# Reshaping a minibinder for a YdhG-like protein

Our target is a YdhG-like domain-containing protein from Actinomycetes: MTIKTLDEHLETIPNADNRARMVDVLDWVSCKFPELEPRIAWNQPMSTHHGTYIIGFSAASKHMAMAPERATMIRFEQIMRERGTDFGKMFARQPWNKPFDYELLDTFIQHQLAEKQDISPFWRPQS

Our starting binder has 65 residues: MSVMEKLVRFLRESGAKDPFTAMEKLDEAIKNGRMIVTDKELDRLIRLFQTLGLEELFAEALAQQ

Structure prediction before any mutation:
């Protein structure tokens, strides 16, 4: 099924508490960064700034994940290690059974906005 | 078999239906050691996901054989 709305995405999350967590996180982003435009792309909720990708979110059975872009993951790798974040090359995972790390999310979004303030392509240009 | 062909096989077997889910499954596989790629290979794959759709990525991988 092609997912085109937030409600459709939320319906794919069977646990009600996990659905509420996703809503809380997305609402937090909209409140803190009103300049971001929320959208559904690639079946996932994303936050964009004037047509550029800032951050995307996904849900799995045991965690949700946030993906700011590879360069931002590299920039904050040491911070994530110090915070005990479960992260890979592209994704920072937030277990449903632990508090969501809003400080890390804030750090990701601020860095993405700063790095992309003069960028028009959806993804960061290849250097 | 090329790294690209191995990747396409992995992604097809994963059942991913969009590039975001495909990249997340790959990210987990790399983290857990089920998929071994160099940083240069990873950067190329990320670029391909960003510029190609999932169906186009599969077609590109097969054409390079």
């Amino acid at each position: 099924m092609t997912i085109k709305t937030l409600d459709e995405h939320l319906e794919t999350i069977p646990n009600a508490d996990n659905r509420a967590r996703m809503v809380d996180v997305l609402d937090w982003v909209s409140c803190k960064f009103p300049e971001l435009e929320p959208r559904i792309a690639w079946n996932q909720p994303m936050s964009t700034h004037h047509g550029t990708y800032i951050i995307g979110f996904s849900a799995a059975s045991k965690h949700m994940a946030m993906a700011p872009e590879r360069a931002t993951m590299i920039r904050f790798e040491q911070i994530m290690r110090e915070r005990g974040t479960d992260f890979g090359k592209m994704f920072a995972r937030q277990p449903w059974n632990k508090p969501f790390d809003y400080e890390l999310l804030d750090t990701f979004i601020q860095h993405q906005l700063a790095e992309k303030q003069d960028i028009s392509p959806f993804w960061r240009p290849q250097s | 078999m090329s790294v690209m062909e191995k990747l396409v096989r992995f992604l097809r077997e994963s059942g991913a239906k969009d590039p975001f889910t495909a990249m997340e499954k790959l990210d987990e596989a790399i983290k857990n050691g089920r998929m071994i790629v160099t940083d240069k290979e990873l950067d190329r794959l990320i670029r391909l996901f960003q510029t190609l759709g999932l169906e186009e990525l599969f077609a590109e991988a097969l054409a390079q054989q």

Let's look at the site. The binder's second helix lays Phe20 against the target's strands, between target Trp42 and Phe91, while binder Asp27 meets the target loop carrying Lys89 and Met90. The third helix reaches target Arg70, Lys89 and Trp123.

Every structure here is modelled, so every effect on binding is a prediction. We compare each variant with the best design so far, the parent.

## V3A, P19S and M35F

Binder Pro19 rests against target Trp42, while Val3 and Met35 have no steady partner. Under this variant, the predicted interaction is essentially unaffected, and the parent stays. Ser19 only grazes Trp42, but binder Asp18 gains a hydrogen bond to target Asn43, perhaps compensating.

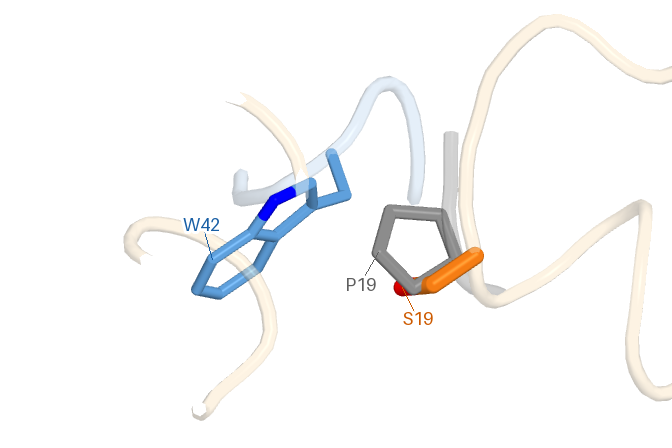
P19S beside target Trp42, with the old side chain gray, the new one orange and target residues blue. Only one of the repeated predictions is pictured each time, with dashes for its possible hydrogen bonds; the discussion ignores those that don't recur across predictions.

## D18N

Asp18, in a binder loop, also leans on target Trp42. With D18N, the modelled binder appears to bind more tightly, and this becomes the parent. Asn18 keeps that contact, so the contacts don't explain the gain. Possibly a neutral amide suits the aromatic neighbour better than a charge does.

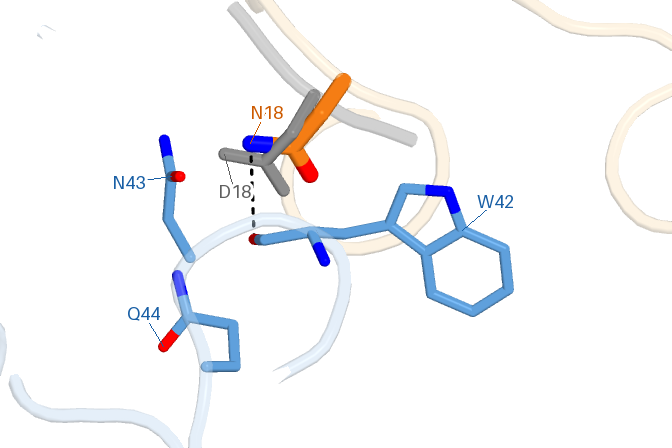
D18N near target Trp42, Asn43 and Gln44.

## I30T, D39A and L42Y

Binder Ile30 and Leu42 touch target Lys89, which Asp39 brushes, and Leu42 also meets target Arg70. The predicted outcome is a greatly destabilized complex. Tyr42 contacts target Lys89 and Met90, but Thr30 and Ala39 lose touch. Stripping partners from Lys89 may be the cost, though we can't single out one replacement.

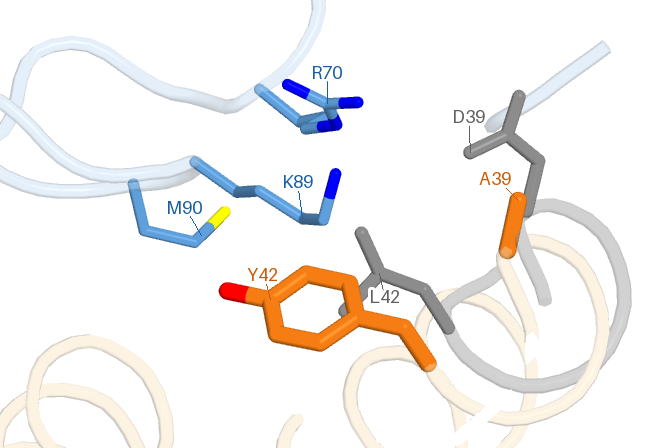
L42Y and D39A with target Arg70, Lys89 and Met90.

## D43L and Q50L

On the binder's third helix, Asp43 skims target Gln126, while Gln50 hydrogen-bonds to it and lies against target Trp123. Under this variant, interaction is predicted to be strongly disfavoured. No reliable bound arrangement emerges, so we can only suspect that this edge needs polar side chains.

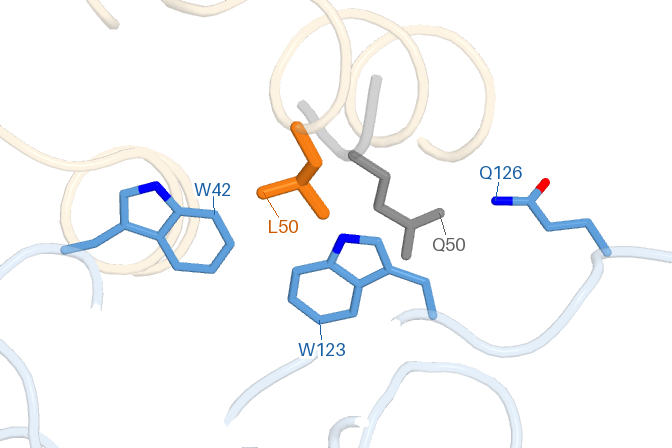
Q50L laid onto the parent's pose, near target Trp42, Trp123 and Gln126.

## F20N

Now to binder Phe20, nestled among target Trp42, Gln44, Gly56, Phe57, Ala67 and Phe91. With F20N, the binder is expected to bind less tightly. Asn20 keeps only Gln44, the pose shifts, and binder Asn18 and Pro19 leave Trp42. A small amide probably cannot cover this largely nonpolar surface.

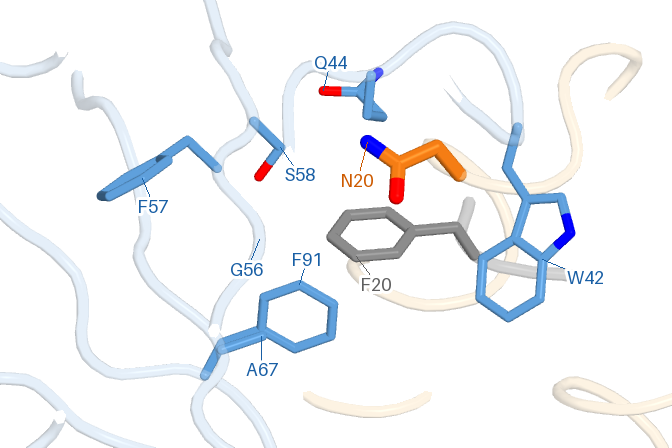
F20N among target Trp42, Gln44, Phe57 and Phe91.

## E28D and D39E

Binder Glu28 and Asp39 make glancing contact with target Arg93 and Lys89, respectively. These replacements leave the computed stability about unchanged, so we keep the parent. Asp28 forms a salt bridge with Arg93, and Glu39 with target Arg70 and Lys89. Such pairs may earn little because water competes for the charges.

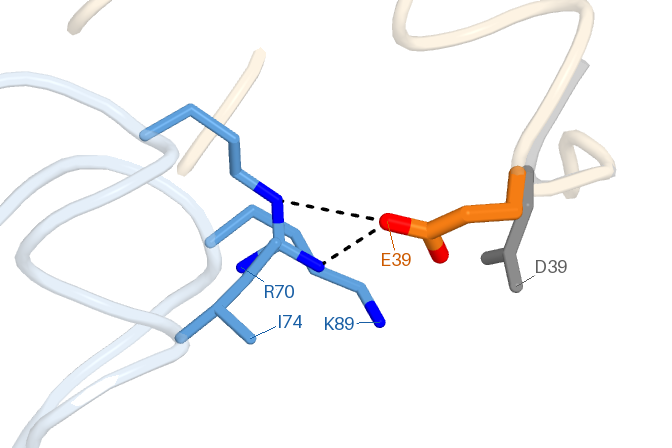
D39E with target Arg70, Ile74 and Lys89.

## N18I and F20L

Binder Asn18 touches target Trp42, and Phe20 covers the neighbouring strands. Under this variant, the predicted interaction is heavily disfavoured, and the binder cannot be placed with confidence. Leucine may lack the breadth of the ring, although N18I could also contribute.

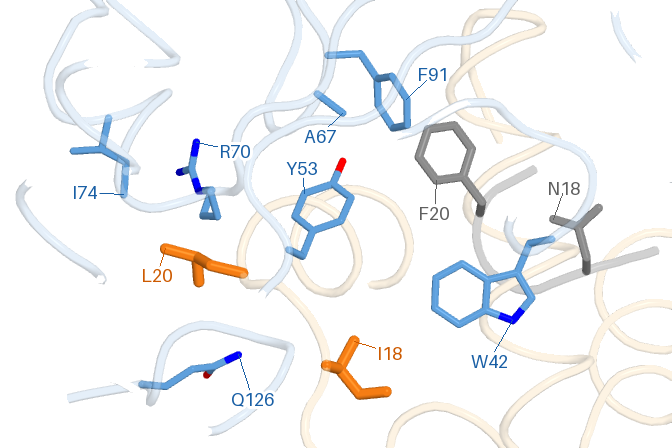
F20L and N18I laid onto the parent's pose, with target Trp42, Ala67 and Phe91.

## L42A and D43N

Binder Leu42 lies against target Arg70 and Lys89, while Asp43 just reaches target Gln126. With these replacements, the modelled binder appears to bind far less tightly. Ala42 retains only Lys89, binder Asn43 has no steady partner, and binder Ile30 loses Lys89. Leucine's bulk plausibly supports the hydrocarbon stems of those basic residues, but the lost charge may matter too.

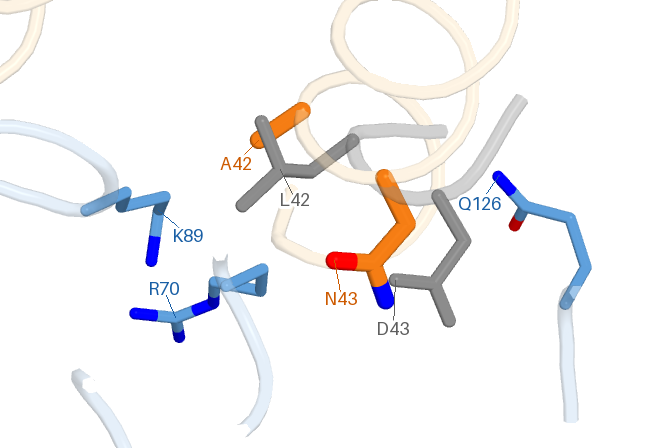
L42A and D43N near target Arg70, Lys89 and Gln126.

## F20W, R47H and L62K

Binder Phe20 sits on the target's strands, Arg47 grazes target Gln126, and Leu62 has no lasting contact. Together, these replacements are predicted to stabilize the complex, and all three carry forward.

Trp20 keeps the old ring's partners, adds target Met46 and Ser58, and hydrogen-bonds to that serine. Binder Asp43 also pairs with target Arg70. An indole offers more surface and a hydrogen-bond donor, which is an appealing explanation, but this variant doesn't isolate it.

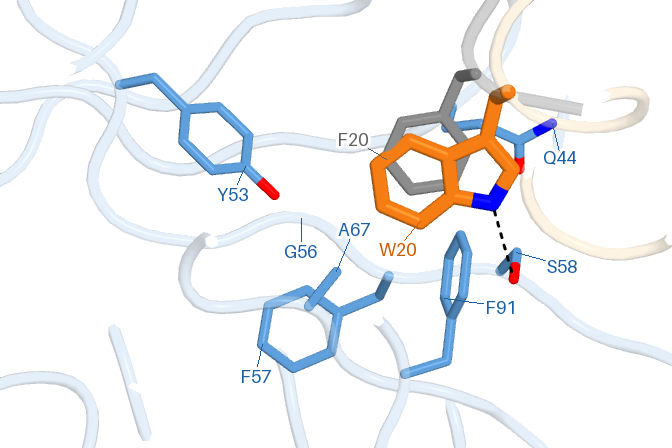
F20W among target Gln44, Phe57, Ser58 and Phe91.

## E28D and F49L

Binder Glu28 and Phe49 lightly touch target Arg93 and Trp42, respectively. Under this variant, interaction is predicted to be favoured, giving us a new parent. Both contacts stay faint, while binder Leu42 gains target Met90. The benefit may be indirect, and we can't assign it to either replacement.

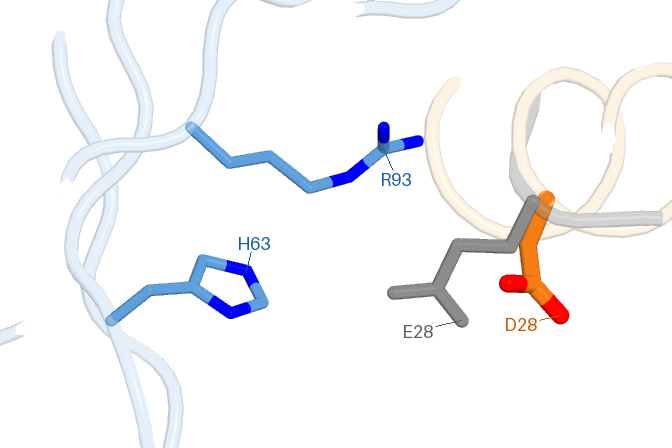
E28D near target His63 and Arg93.

## E24M, D39E and L48M

Binder Glu24 hydrogen-bonds to target Ser58 and touches target Phe91. Binder Asp39 pairs with target Arg70 and Lys89, and Leu48 has no steady partner. With these replacements, the binder is expected to hold less tightly. Glu39 keeps the salt bridges and Met24 keeps Phe91, but position 24 loses its hydrogen bond, and binder Asp27 and Leu42 lose packing against target Met90. These losses may add up.

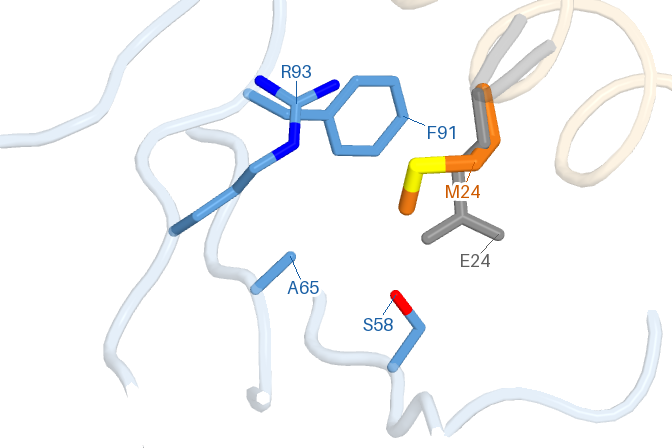
E24M with target Ser58, Ala65, Phe91 and Arg93.

## P19I

We return to binder Pro19, against target Trp42. P19I leaves the complex's predicted stability much as it was, and the parent stays. Ile19 and binder Asn18 both touch Trp42, but binder Trp20 loses that contact and its bond to target Ser58. It looks like an even trade.

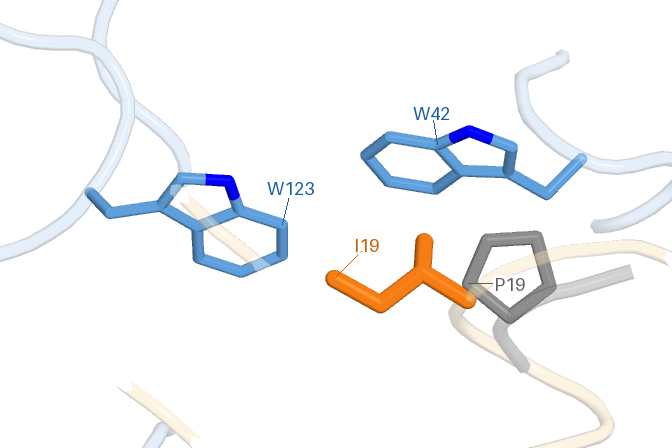
P19I beside target Trp42 and Trp123.

## D27W

Binder Asp27 hydrogen-bonds to the backbone of target Lys89 and Met90 and forms a salt bridge with target Arg93. Under D27W, the computed interaction is strongly disfavoured, with no dependable pose. A compact carboxylate can accept backbone hydrogen bonds while pairing with arginine, whereas tryptophan cannot and probably crowds the loop.

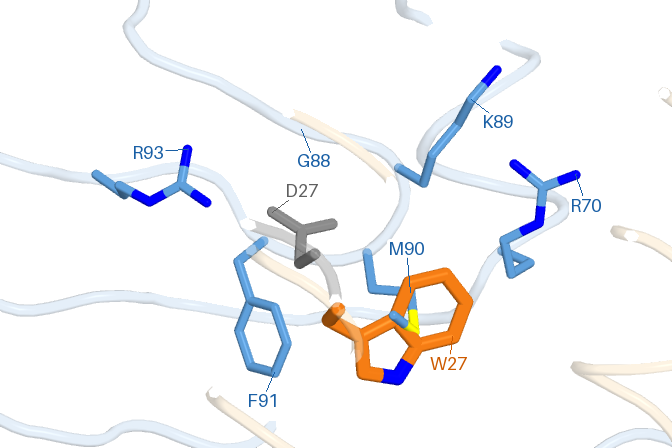
D27W laid onto the parent's pose, with target Gly88, Lys89, Met90 and Arg93.

## D39E and L57I

Binder Asp39 bridges target Arg70 and Lys89, while Leu57, on the fourth helix, makes no steady contact. With this pair, the modelled binder appears to bind about as tightly, and we keep the parent. Glu39 preserves the bridges, suggesting either acid fits, though binder Asp43 loses Arg70.

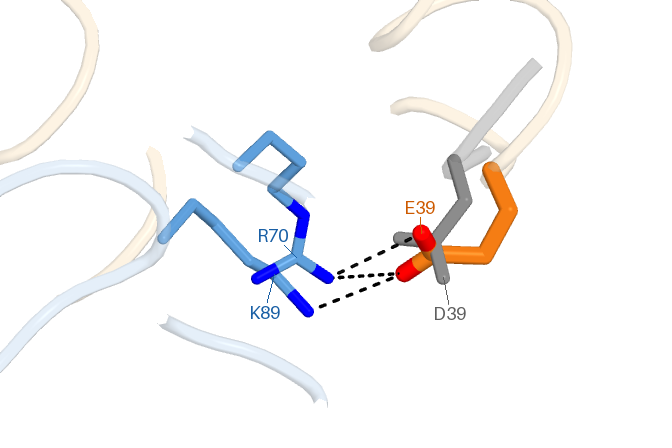
D39E with target Arg70 and Lys89.

## E24M

Here we replace only binder Glu24, the partner of target Ser58 and Phe91. The predicted outcome is an essentially unchanged complex, so the parent stands. Met24 keeps Phe91 and gives up the hydrogen bond. Binder Asp28 now pairs with target Arg93, and binder Lys31 no longer sits near that like charge, which may offset the loss.

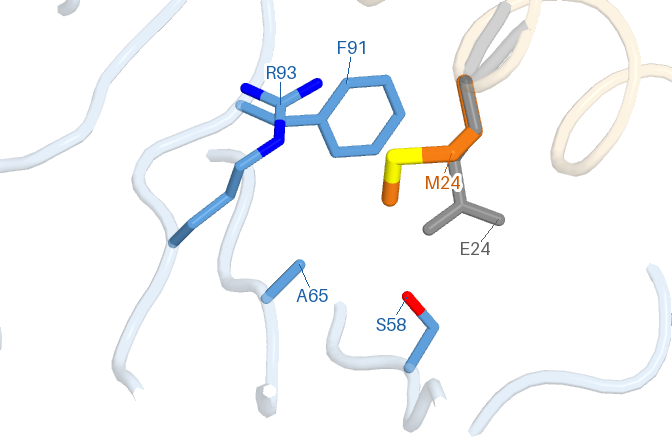
E24M beside target Ser58, Phe91 and Arg93.

## E24M, D39E and Q50H

In the parent, Glu24 bonds to target Ser58, Asp39 pairs with target Arg70 and Lys89, and Gln50 rests on target Trp123. Under this variant, interaction is predicted to be disfavoured. His50 and Glu39 keep those partners, but neither Met24 nor binder Trp20 hydrogen-bonds to Ser58, and binder Asp43 loses Arg70. Losses tolerated separately may be costly together, though Q50H could also contribute.

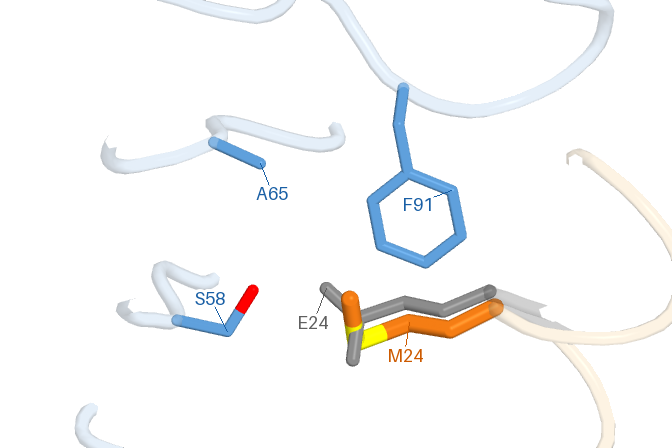
E24M near target Ser58, Ala65 and Phe91.

## W20S

Binder Trp20 spans the target's strands between Trp42 and Phe91. With W20S, the binder is predicted to bind far less tightly. Ser20 touches only target Trp42 and Gln44, hydrogen-bonding to the latter. As with F20N, the likely cost is lost coverage, which a polar contact doesn't repay.

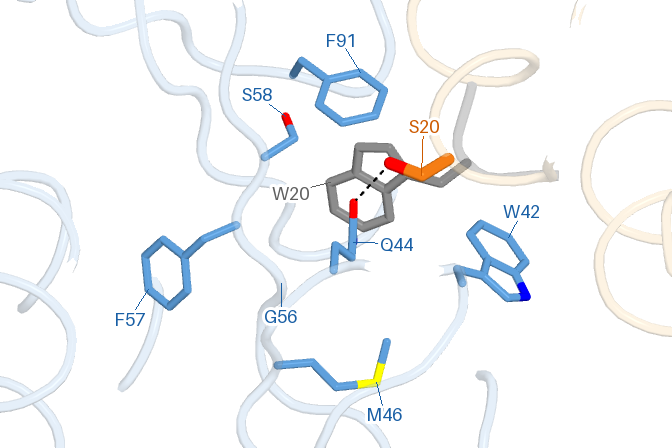
W20S among target Trp42, Gln44, Met46, Ser58 and Phe91.

## What this target wants

Our best design carries D18N, F20W, E28D, R47H, F49L and L62K. It has a confidently modelled interface and is predicted to bind far better than the start.

Its sequence is: MSVMEKLVRFLRESGAKNPWTAMEKLDDAIKNGRMIVTDKELDRLIHLLQTLGLEELFAEAKAQQ

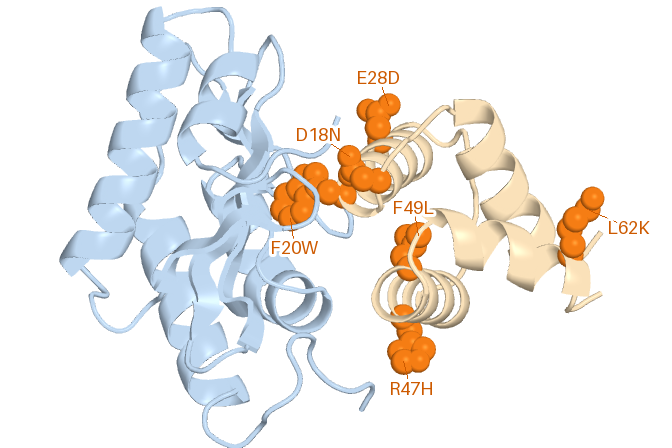
The final complex, with the target pale blue, the binder pale orange and side chains that differ from the start as orange spheres.

So what do we take away? The predictions favour a large aromatic at binder position 20 to cover the target's strands, aspartate at 27 to engage the target's loop backbone and Arg93, and asparagine over aspartate at 18. Combined replacements suggest, less directly, keeping Ile30, Leu42 and acids at 39 and 43 around target Arg70 and Lys89, with Gln50 against target Trp123.

Binder position 19 appears tolerant, and extra salt bridges need not help. The predictions argue against small polar residues at 20, tryptophan's bulk at 27, and leucines at both 43 and 50. They also caution against combining E24M with D39E, since both variants carrying that pair fare worse.